Q: The target is an archaeal HTH arsR-type domain-containing protein, with this sequence: MVTTKQIGTLILIMESLKKKEMSISELQKKLGMKRSTLIYYLGIIEEKGWLSKEVQKNIQGSPTILKFKKKEYEVAGKDLLKKQNEEEQKMLNHPLTFEVLKLLKQDASLTSKELHGKTTDYFRKASHLNWLIQKGLIIQEFKITPEGERFLKENSTNTL

The starting minibinder is: SDADDEKTSSMAQRGDRYLITVLIDDNIQLLVVDEDARLLQTERIRVKKKEVKRVRGSFLGDHIALMIEKKNGERELFIYRLKQ

Co-folded model of the target and the binder:
């Protein structure tokens, strides 16, 4: 599955090379990446045909210059963004999203266990709830119980 | 790994603009792109990757907002003016 991190990283690299051809070392410094991280993504980009490499033997150190392939990337950049947006919409439009939001609107005190028991697909992964929390559509709160309050009172009177 | 990528990346849309936020090594990169994936603005914050639990970028009026949640529970908020 293609991730937001991968798509964002690919766009960042390709748009940087679009502005200025540069060596691997120059790009590494500009973006603040570890060399191994950059080489990994450059391998993906080169396999897709979006860049080529040229060793400049006339320059000290024989740097490898990254050559941007504008035509090959132009359509692919749009497709990368579209694919990621479609994934985000798939999660937002998931029936669980609406079920959870409706339940919490009716009773904001429901726990994750209670939500699991009240949704129509009890085999659904807890990852969808985490996704909703991560996106800011719901929040998770912790509340002390009456038993916890009694424990605190019994042991806090010795607070110094 | 895929769960970690979900926590340390985000994508938001407002109109014909997208905000992509990613943690790459010790940097959080904010990318504002248009519908054609043209990069209109980038912002970078140096962080210690191992200390970061979650990042989230969002549009906020004429600005973009970056929230960084640390594993120790601390949260930092950075605000940048939209350039385009």
């Amino acid at each position: 599955m293609v991730t937001t991190k991968q798509i964002g990283t690919l766009i960042l690299i390709m748009e940087s090379l679009k502005k200025k051809e540069m060596s691997i070392s120059e790009l590494q410094k500009k973006l603040g990446m570890k060399r191994s991280t950059l080489i990994y993504y450059l391998g993906i980009i080169e396999e897709k045909g979006w860049l080529s490499k040229e060793v400049q033997k006339n320059i000290q150190g024989s740097p490898t210059i990254l050559k941007f392939k504008k035509k090959e990337y132009e359509v692919a950049g749009k497709d990368l963004l579209k694919k990621q947006n479609e994934e985000e919409q798939k999660m937002l439009n998931h029936p669980l999203t609406f079920e959870v939001l409706k339940l919490l609107k009716q009773d904001a005190s429901l726990t994750s266990k209670e939500l699991h028991g009240k949704t129509t697909d009890y085999f659904r992964k807890a990852s969808h709830l985490n996704w909703l929390i991560q996106k800011g559509l719901i929040i998770q709160e912790f509340k002390i119980t009456p038993e916890g309050e009694r424990f605190l009172k019994e042991n806090s009177t010795n607070t110094l | 790994s895929d769960a970690d990528d979900e926590k340390t990346s985000s994508m938001a849309q407002r109109g014909d603009r997208y905000l992509i936020t990613v943690l790459i090594d010790d940097n959080i990169q904010l990318l504002v792109v248009d519908e054609d994936a043209r990069l209109l603005q980038t912002e970078r914050i140096r962080v210690k990757k191992k200390e970061v639990k979650r990042v989230r970028g969002s549009f906020l009026g004429d600005h973009i907002a970056l929230m960084i949640e640390k594993k120790n529970g601390e949260r930092e908020l950075f605000i940048y003016r939209l350039k385009q």

A: All structures and binding effects here come from evaluating modelled interfaces, not from measurement.

Q: What does R46K do to the binder in the first trial?

A: Predicted binding is unchanged. Position 46, on strand 4, has no lasting contact with the target as either arginine or lysine, and the charge stays the same. The starting design is kept.

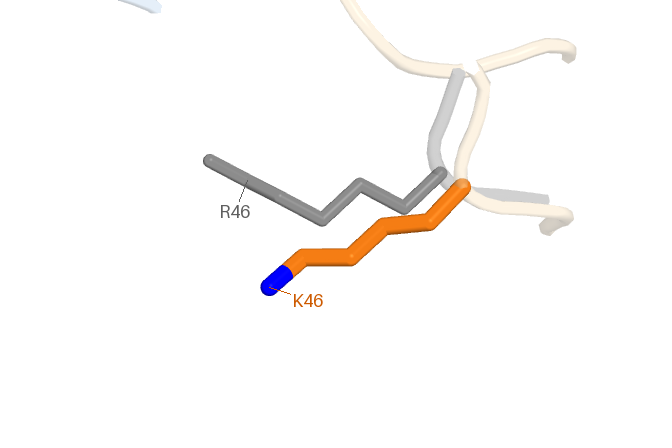
R46K, with no target residue near enough to draw; close-ups show the old side chain in gray, the new in orange and target residues in blue. Throughout, dashed lines are the polar contacts of just the one model drawn; the text goes by what most predictions agree on, which may be fewer bonds.

Q: What about E6D/Y18I/I24V?

A: Predicted affinity is about the same, so these are not kept. On strand 2, I18 rests against the target's L81 as tyrosine did, and V24 preserves isoleucine's contacts with target T9 and M33. Smaller hydrophobic side chains seem adequate here. In helix 1, D6 gives up only glancing contact with target W131 and Q134.

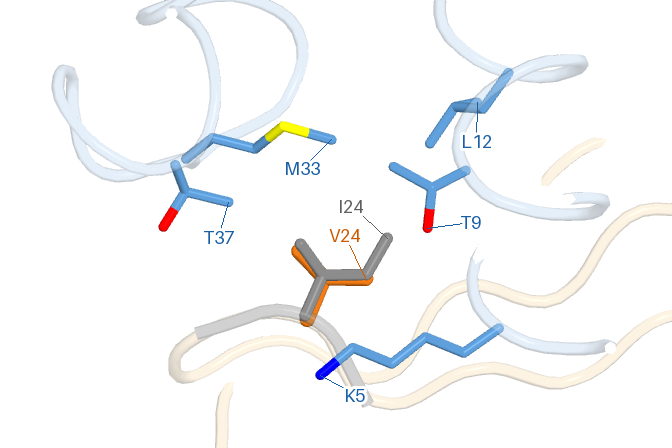
I24V with target K5, T9, L12, M33 and T37.

Q: And E6Q/Q29F/E74K?

A: This design is predicted to bind more tightly and becomes the best design so far. On strand 3, F29 loses glutamine's hydrogen bond to the backbone of target L31 but sets a hydrophobic ring against target L12, a plausible match. Q6 only grazes the target, and K74 makes no stable contact. The binder's T8 and L23 also gain hydrogen bonds to target K5. No single substitution can take the credit.

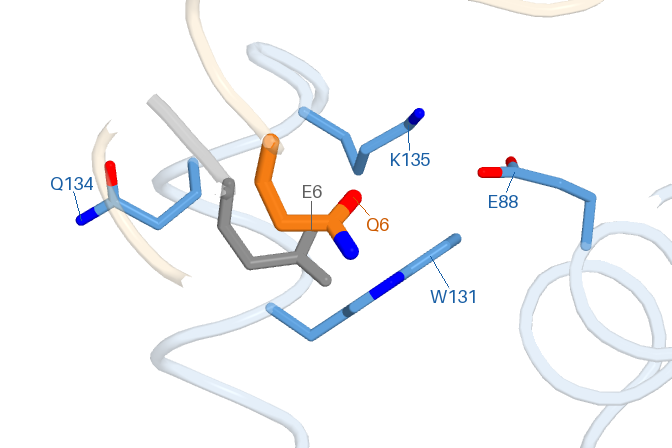
E6Q with target E88, W131, Q134 and K135.

Q: With those carried forward, how does M11R fare?

A: Predicted affinity is higher, making this the best design so far. Methionine, on strand 1, lay against the target's T4, L81, Q84 and N85. Arginine keeps the Q84 contact, hydrogen-bonds to N85 and forms a salt bridge with E88, while the binder's Y18 gains its own hydrogen bond to N85. A long, positive side chain probably suits this polar stretch of target helix better than a hydrophobic one.

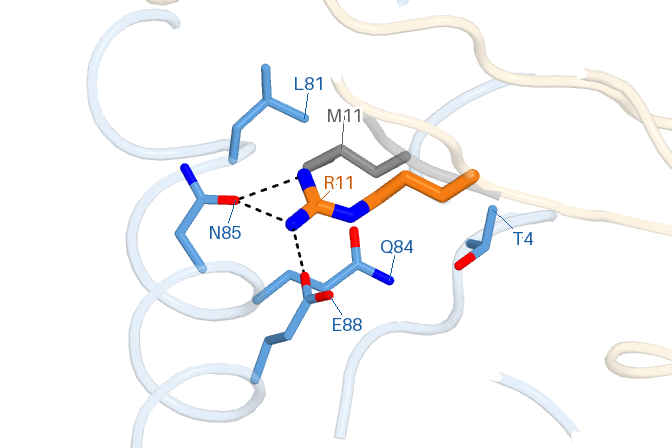
M11R with target T4, L81, Q84, N85 and E88.

Q: What happens when Y18E is added?

A: Predicted binding is reduced, and tyrosine stays. Its ring lay against target L81 and N85 and its hydroxyl could serve the hydrogen bond to N85, whereas glutamate only brushes them. The binder's R11 also loses its salt bridge to target E88. Since isoleucine kept the L81 contact and was tolerated earlier, the position probably needs a nonpolar surface.

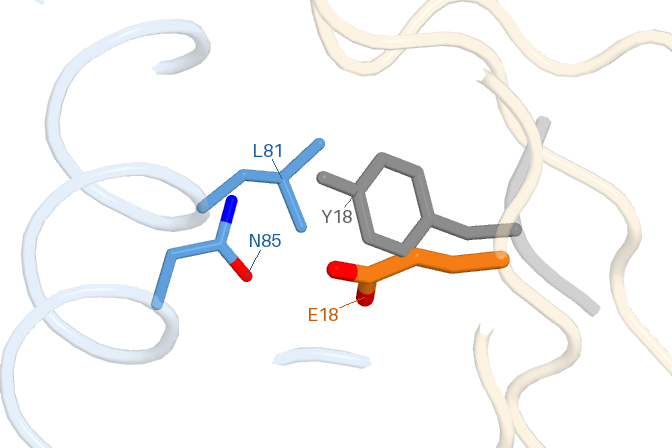
Y18E with target L81 and N85.

Q: Does D36Q make a difference?

A: It leaves predicted binding essentially unchanged and is not adopted. Both aspartate and glutamine in this loop lie against target K78. The starting design had a salt bridge there, but the best design so far does not, which may be why the charge is dispensable.

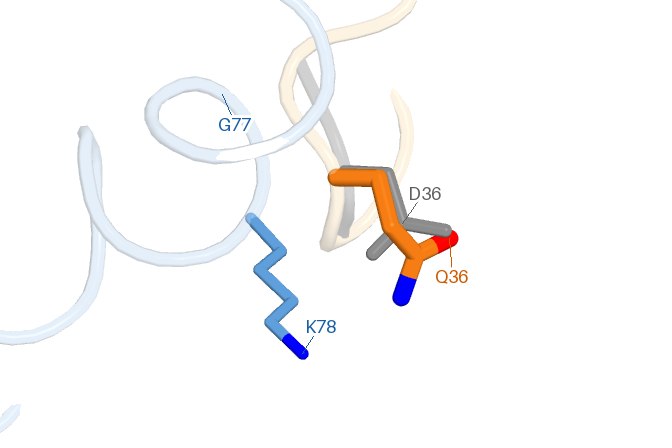
D36Q with target G77 and K78.

Q: How about D25Y/D36N/R44H?

A: The design is predicted to bind far more weakly and is set aside. In the loop after strand 2, tyrosine keeps aspartate's hydrogen bond to target T37 but loses the one to the backbone of target K34. On strand 4, histidine loses arginine's bond to the backbone of target K30. N36 still touches target K78, and glutamine was tolerated there, so positions 25 and 44 are the likelier causes, though neither is isolated.

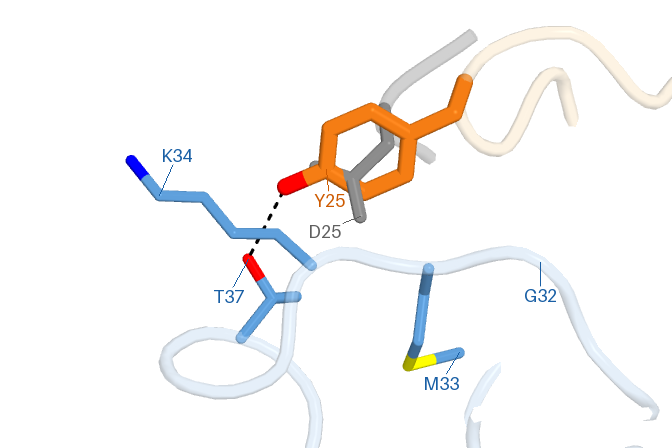
D25Y with target G32, M33, K34 and T37.

Q: What does L31F do on the binder's strand 3?

A: Predicted affinity is much lower, so leucine stays. It sits against the target's G8 and L12, and phenylalanine touches I11 as well. Elsewhere, though, the binder's L23 and D25 lose their hydrogen bonds to target K5 and T37, and its I24 leaves target M33. The larger ring may shift the sheet against the target helix, at the expense of neighbouring contacts.

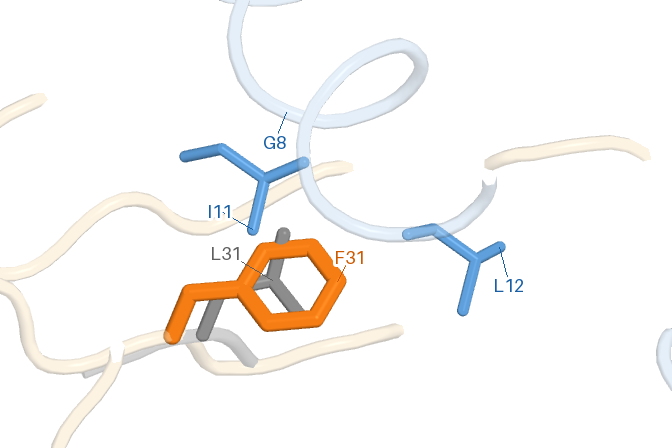
Binder L31F with target G8, I11 and L12.

Q: And I20N?

A: It is expected to hurt and is dropped. Isoleucine, on strand 2, only skims a largely nonpolar patch that includes target I7, G8, I11 and L81. Asparagine contacts G8 and hydrogen-bonds to target Q84, but the binder's Y18 loses its bond to target N85, and its V33 leaves target I11. One new bond may not repay placing an amide in hydrophobic surroundings.

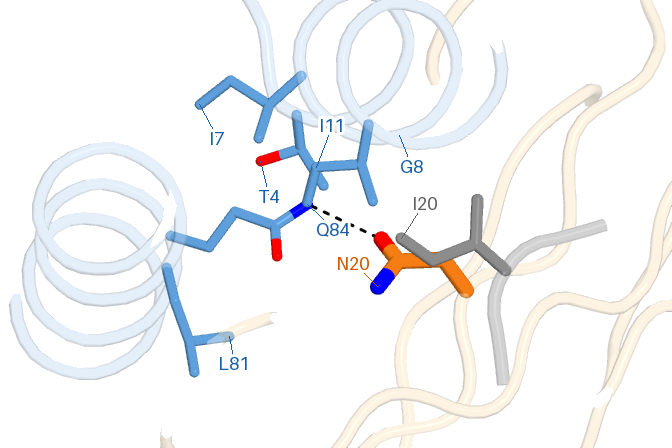
I20N with target T4, I7, G8, I11, L81 and Q84.

Q: What is the effect of I45Q?

A: Predicted affinity holds level. Neither side chain at this strand 4 position engages the target consistently, so the change in polarity seems to matter little. Isoleucine is retained.

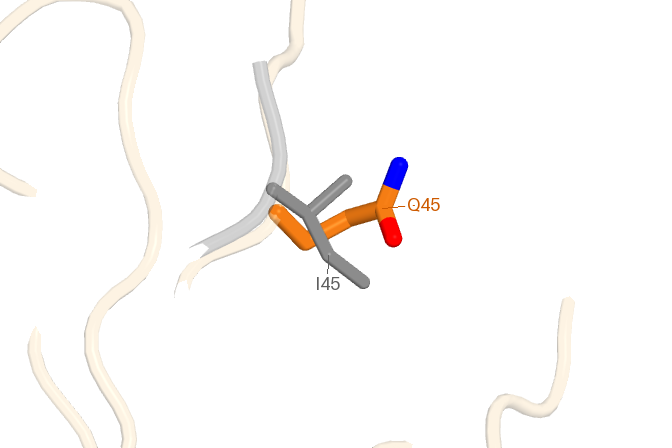
I45Q, with no target residue within drawing range.

Q: What about N27W?

A: Predicted binding is again unchanged, and asparagine stays. On strand 3, it hydrogen-bonds to the backbone of target G32, while tryptophan simply leans against that residue. The ring's contact may make up for the lost bond.

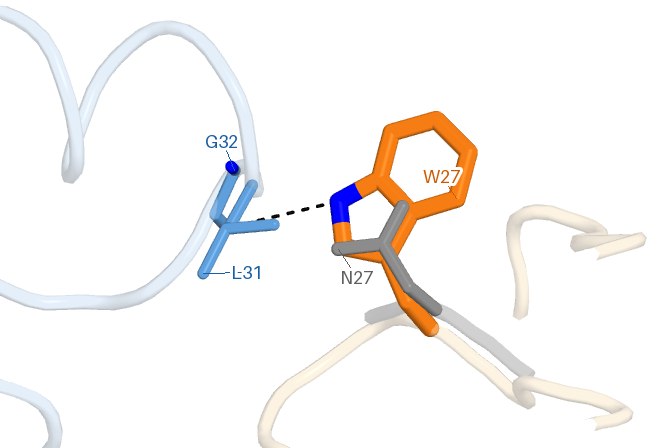
N27W with target L31 and G32.

Q: How does S9N/D25Q/N27I compare?

A: It underperforms in silico and is discarded. N9, on strand 1, keeps serine's contacts with target T4 and K5. Q25 lies against target M33 and K34 but lacks aspartate's hydrogen bonds to K34 and T37, and I27 gives up the bond to target G32. Because that bond was expendable with tryptophan, position 25 is the stronger suspect, although isoleucine also makes little contact in return.

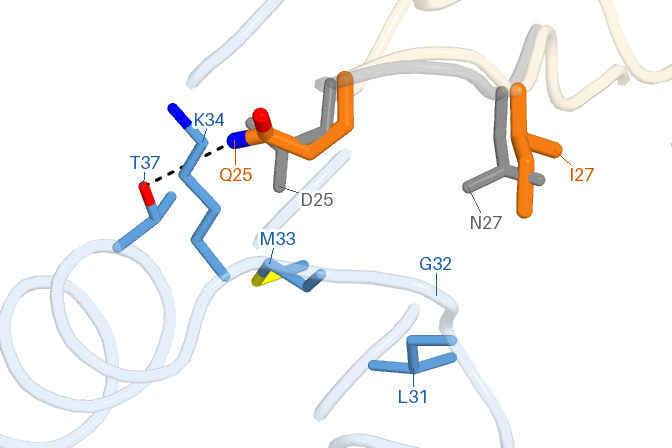
D25Q and N27I with target L31, G32, M33, K34 and T37.

Q: And S9E/L23F/L31I?

A: Predicted binding is reduced, so none is carried forward. E9 gains hydrogen bonds to target G8, T9 and Q84. However, position 23 on strand 2 loses its backbone bond to target K5, and I31 keeps leucine's contact with target G8 but not L12. As with phenylalanine, a different shape at position 31 may fit less well, though the substitutions cannot be separated.

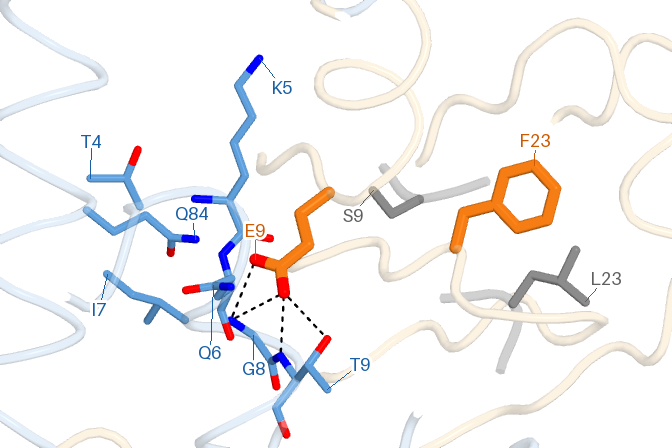
S9E and L23F with target T4, K5, Q6, I7, G8, T9 and Q84.

Q: What does S10H do?

A: Predicted affinity is about the same, and serine stays. Either residue at this strand 1 position only grazes target T4. The binder's neighbouring S9 gains a hydrogen bond to the backbone of target K5, without evident benefit.

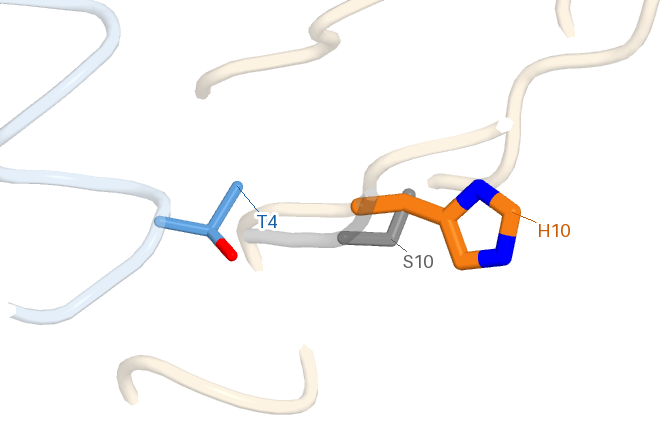
S10H with target T4.

Q: What happens with Q6S/F29N/R38G?

A: The design is predicted to bind more weakly and is not kept. S6 remains at the fringe of target Q134, N29 still touches target L12, and G38 removes a positive loop charge near target K18, which ought to ease repulsion. These contacts do not readily explain the result. Asparagine may cover L12 less well than phenylalanine, glycine may loosen the loop, and the binder's L23 loses its bond to target K5.

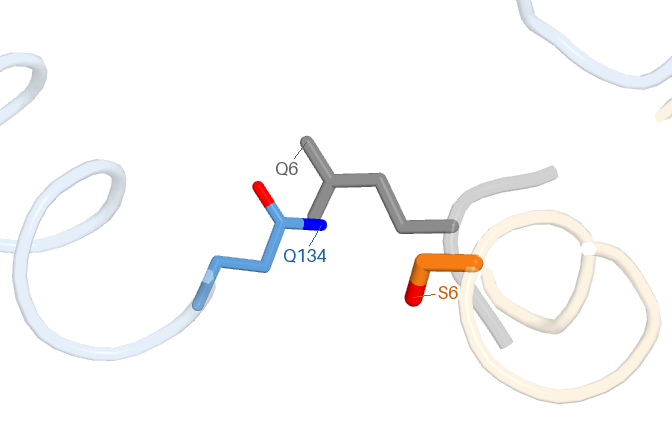
Q6S with target Q134.

Q: And D25R/V33M/L39E?

A: Predicted affinity is far lower, and the substitutions are dropped. R25 touches only target G32, losing aspartate's hydrogen bonds and bringing a positive charge to a position that faced target K34. In the loop after strand 3, E39 gains a salt bridge to target K19, but it loses leucine's backbone bond to target E15 and puts like charges together. On strand 3, M33 keeps valine's contact with target I11 and adds L81. Positions 25 and 39 look the likelier culprits.

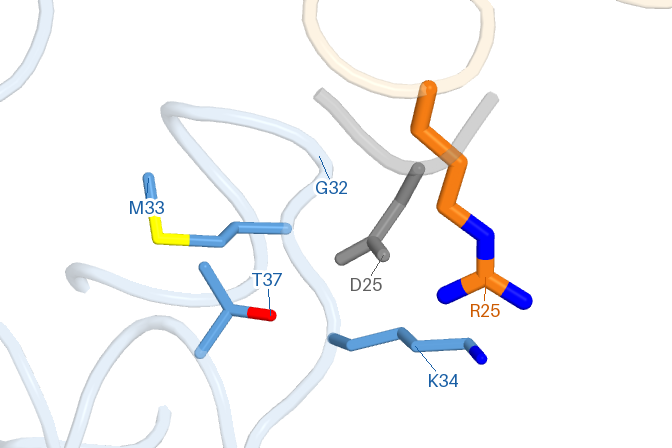
D25R with target G32, M33, K34 and T37.

Q: Which design is best overall?

A: The one carrying E6Q/M11R/Q29F/E74K. It is predicted to bind far more tightly than the starting design, with a confidently modelled interface.

Its sequence is: SDADDQKTSSRAQRGDRYLITVLIDDNIFLLVVDEDARLLQTERIRVKKKEVKRVRGSFLGDHIALMIEKKNGKRELFIYRLKQ

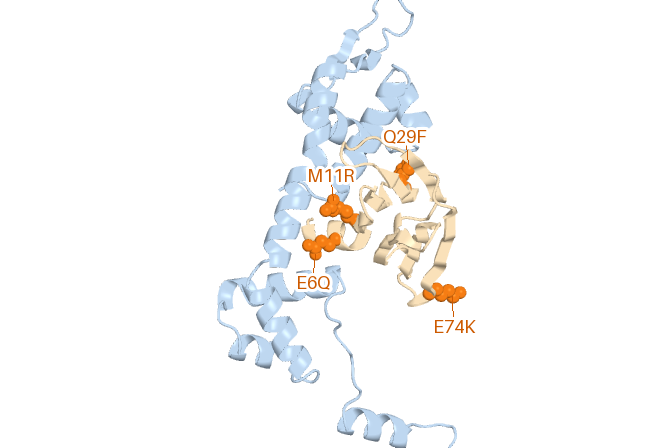
The final complex, with the target in pale blue, the binder in pale orange and side chains that differ from the start as orange spheres.

Q: What does this target want from a binder?

A: The predictions favor a hydrophobic sheet face against the target's G8, T9, I11 and L12, supplied by the binder's I24, F29, L31 and V33. Leucine is the preferred fit at position 31, and position 20 does better with isoleucine than asparagine. The case for F29 rests only on combined substitutions.

Around that core, they favor arginine at binder position 11, reaching target N85 and E88, and a side chain such as tyrosine at 18 to cover target L81. Aspartate at 25 bonds to target K34 and T37, and every design replacing it has lower predicted affinity, though always alongside other changes. The bonds from binder L23, L39 and R44 to target K5, E15 and K30 also look worth preserving. Binder positions 10, 27, 36, 45 and 46 tolerate the single substitutions tried.

The predictions argue against extra bulk at binder position 31, negative charge at 18 and probably at 39, and gaining a new contact at the cost of established ones.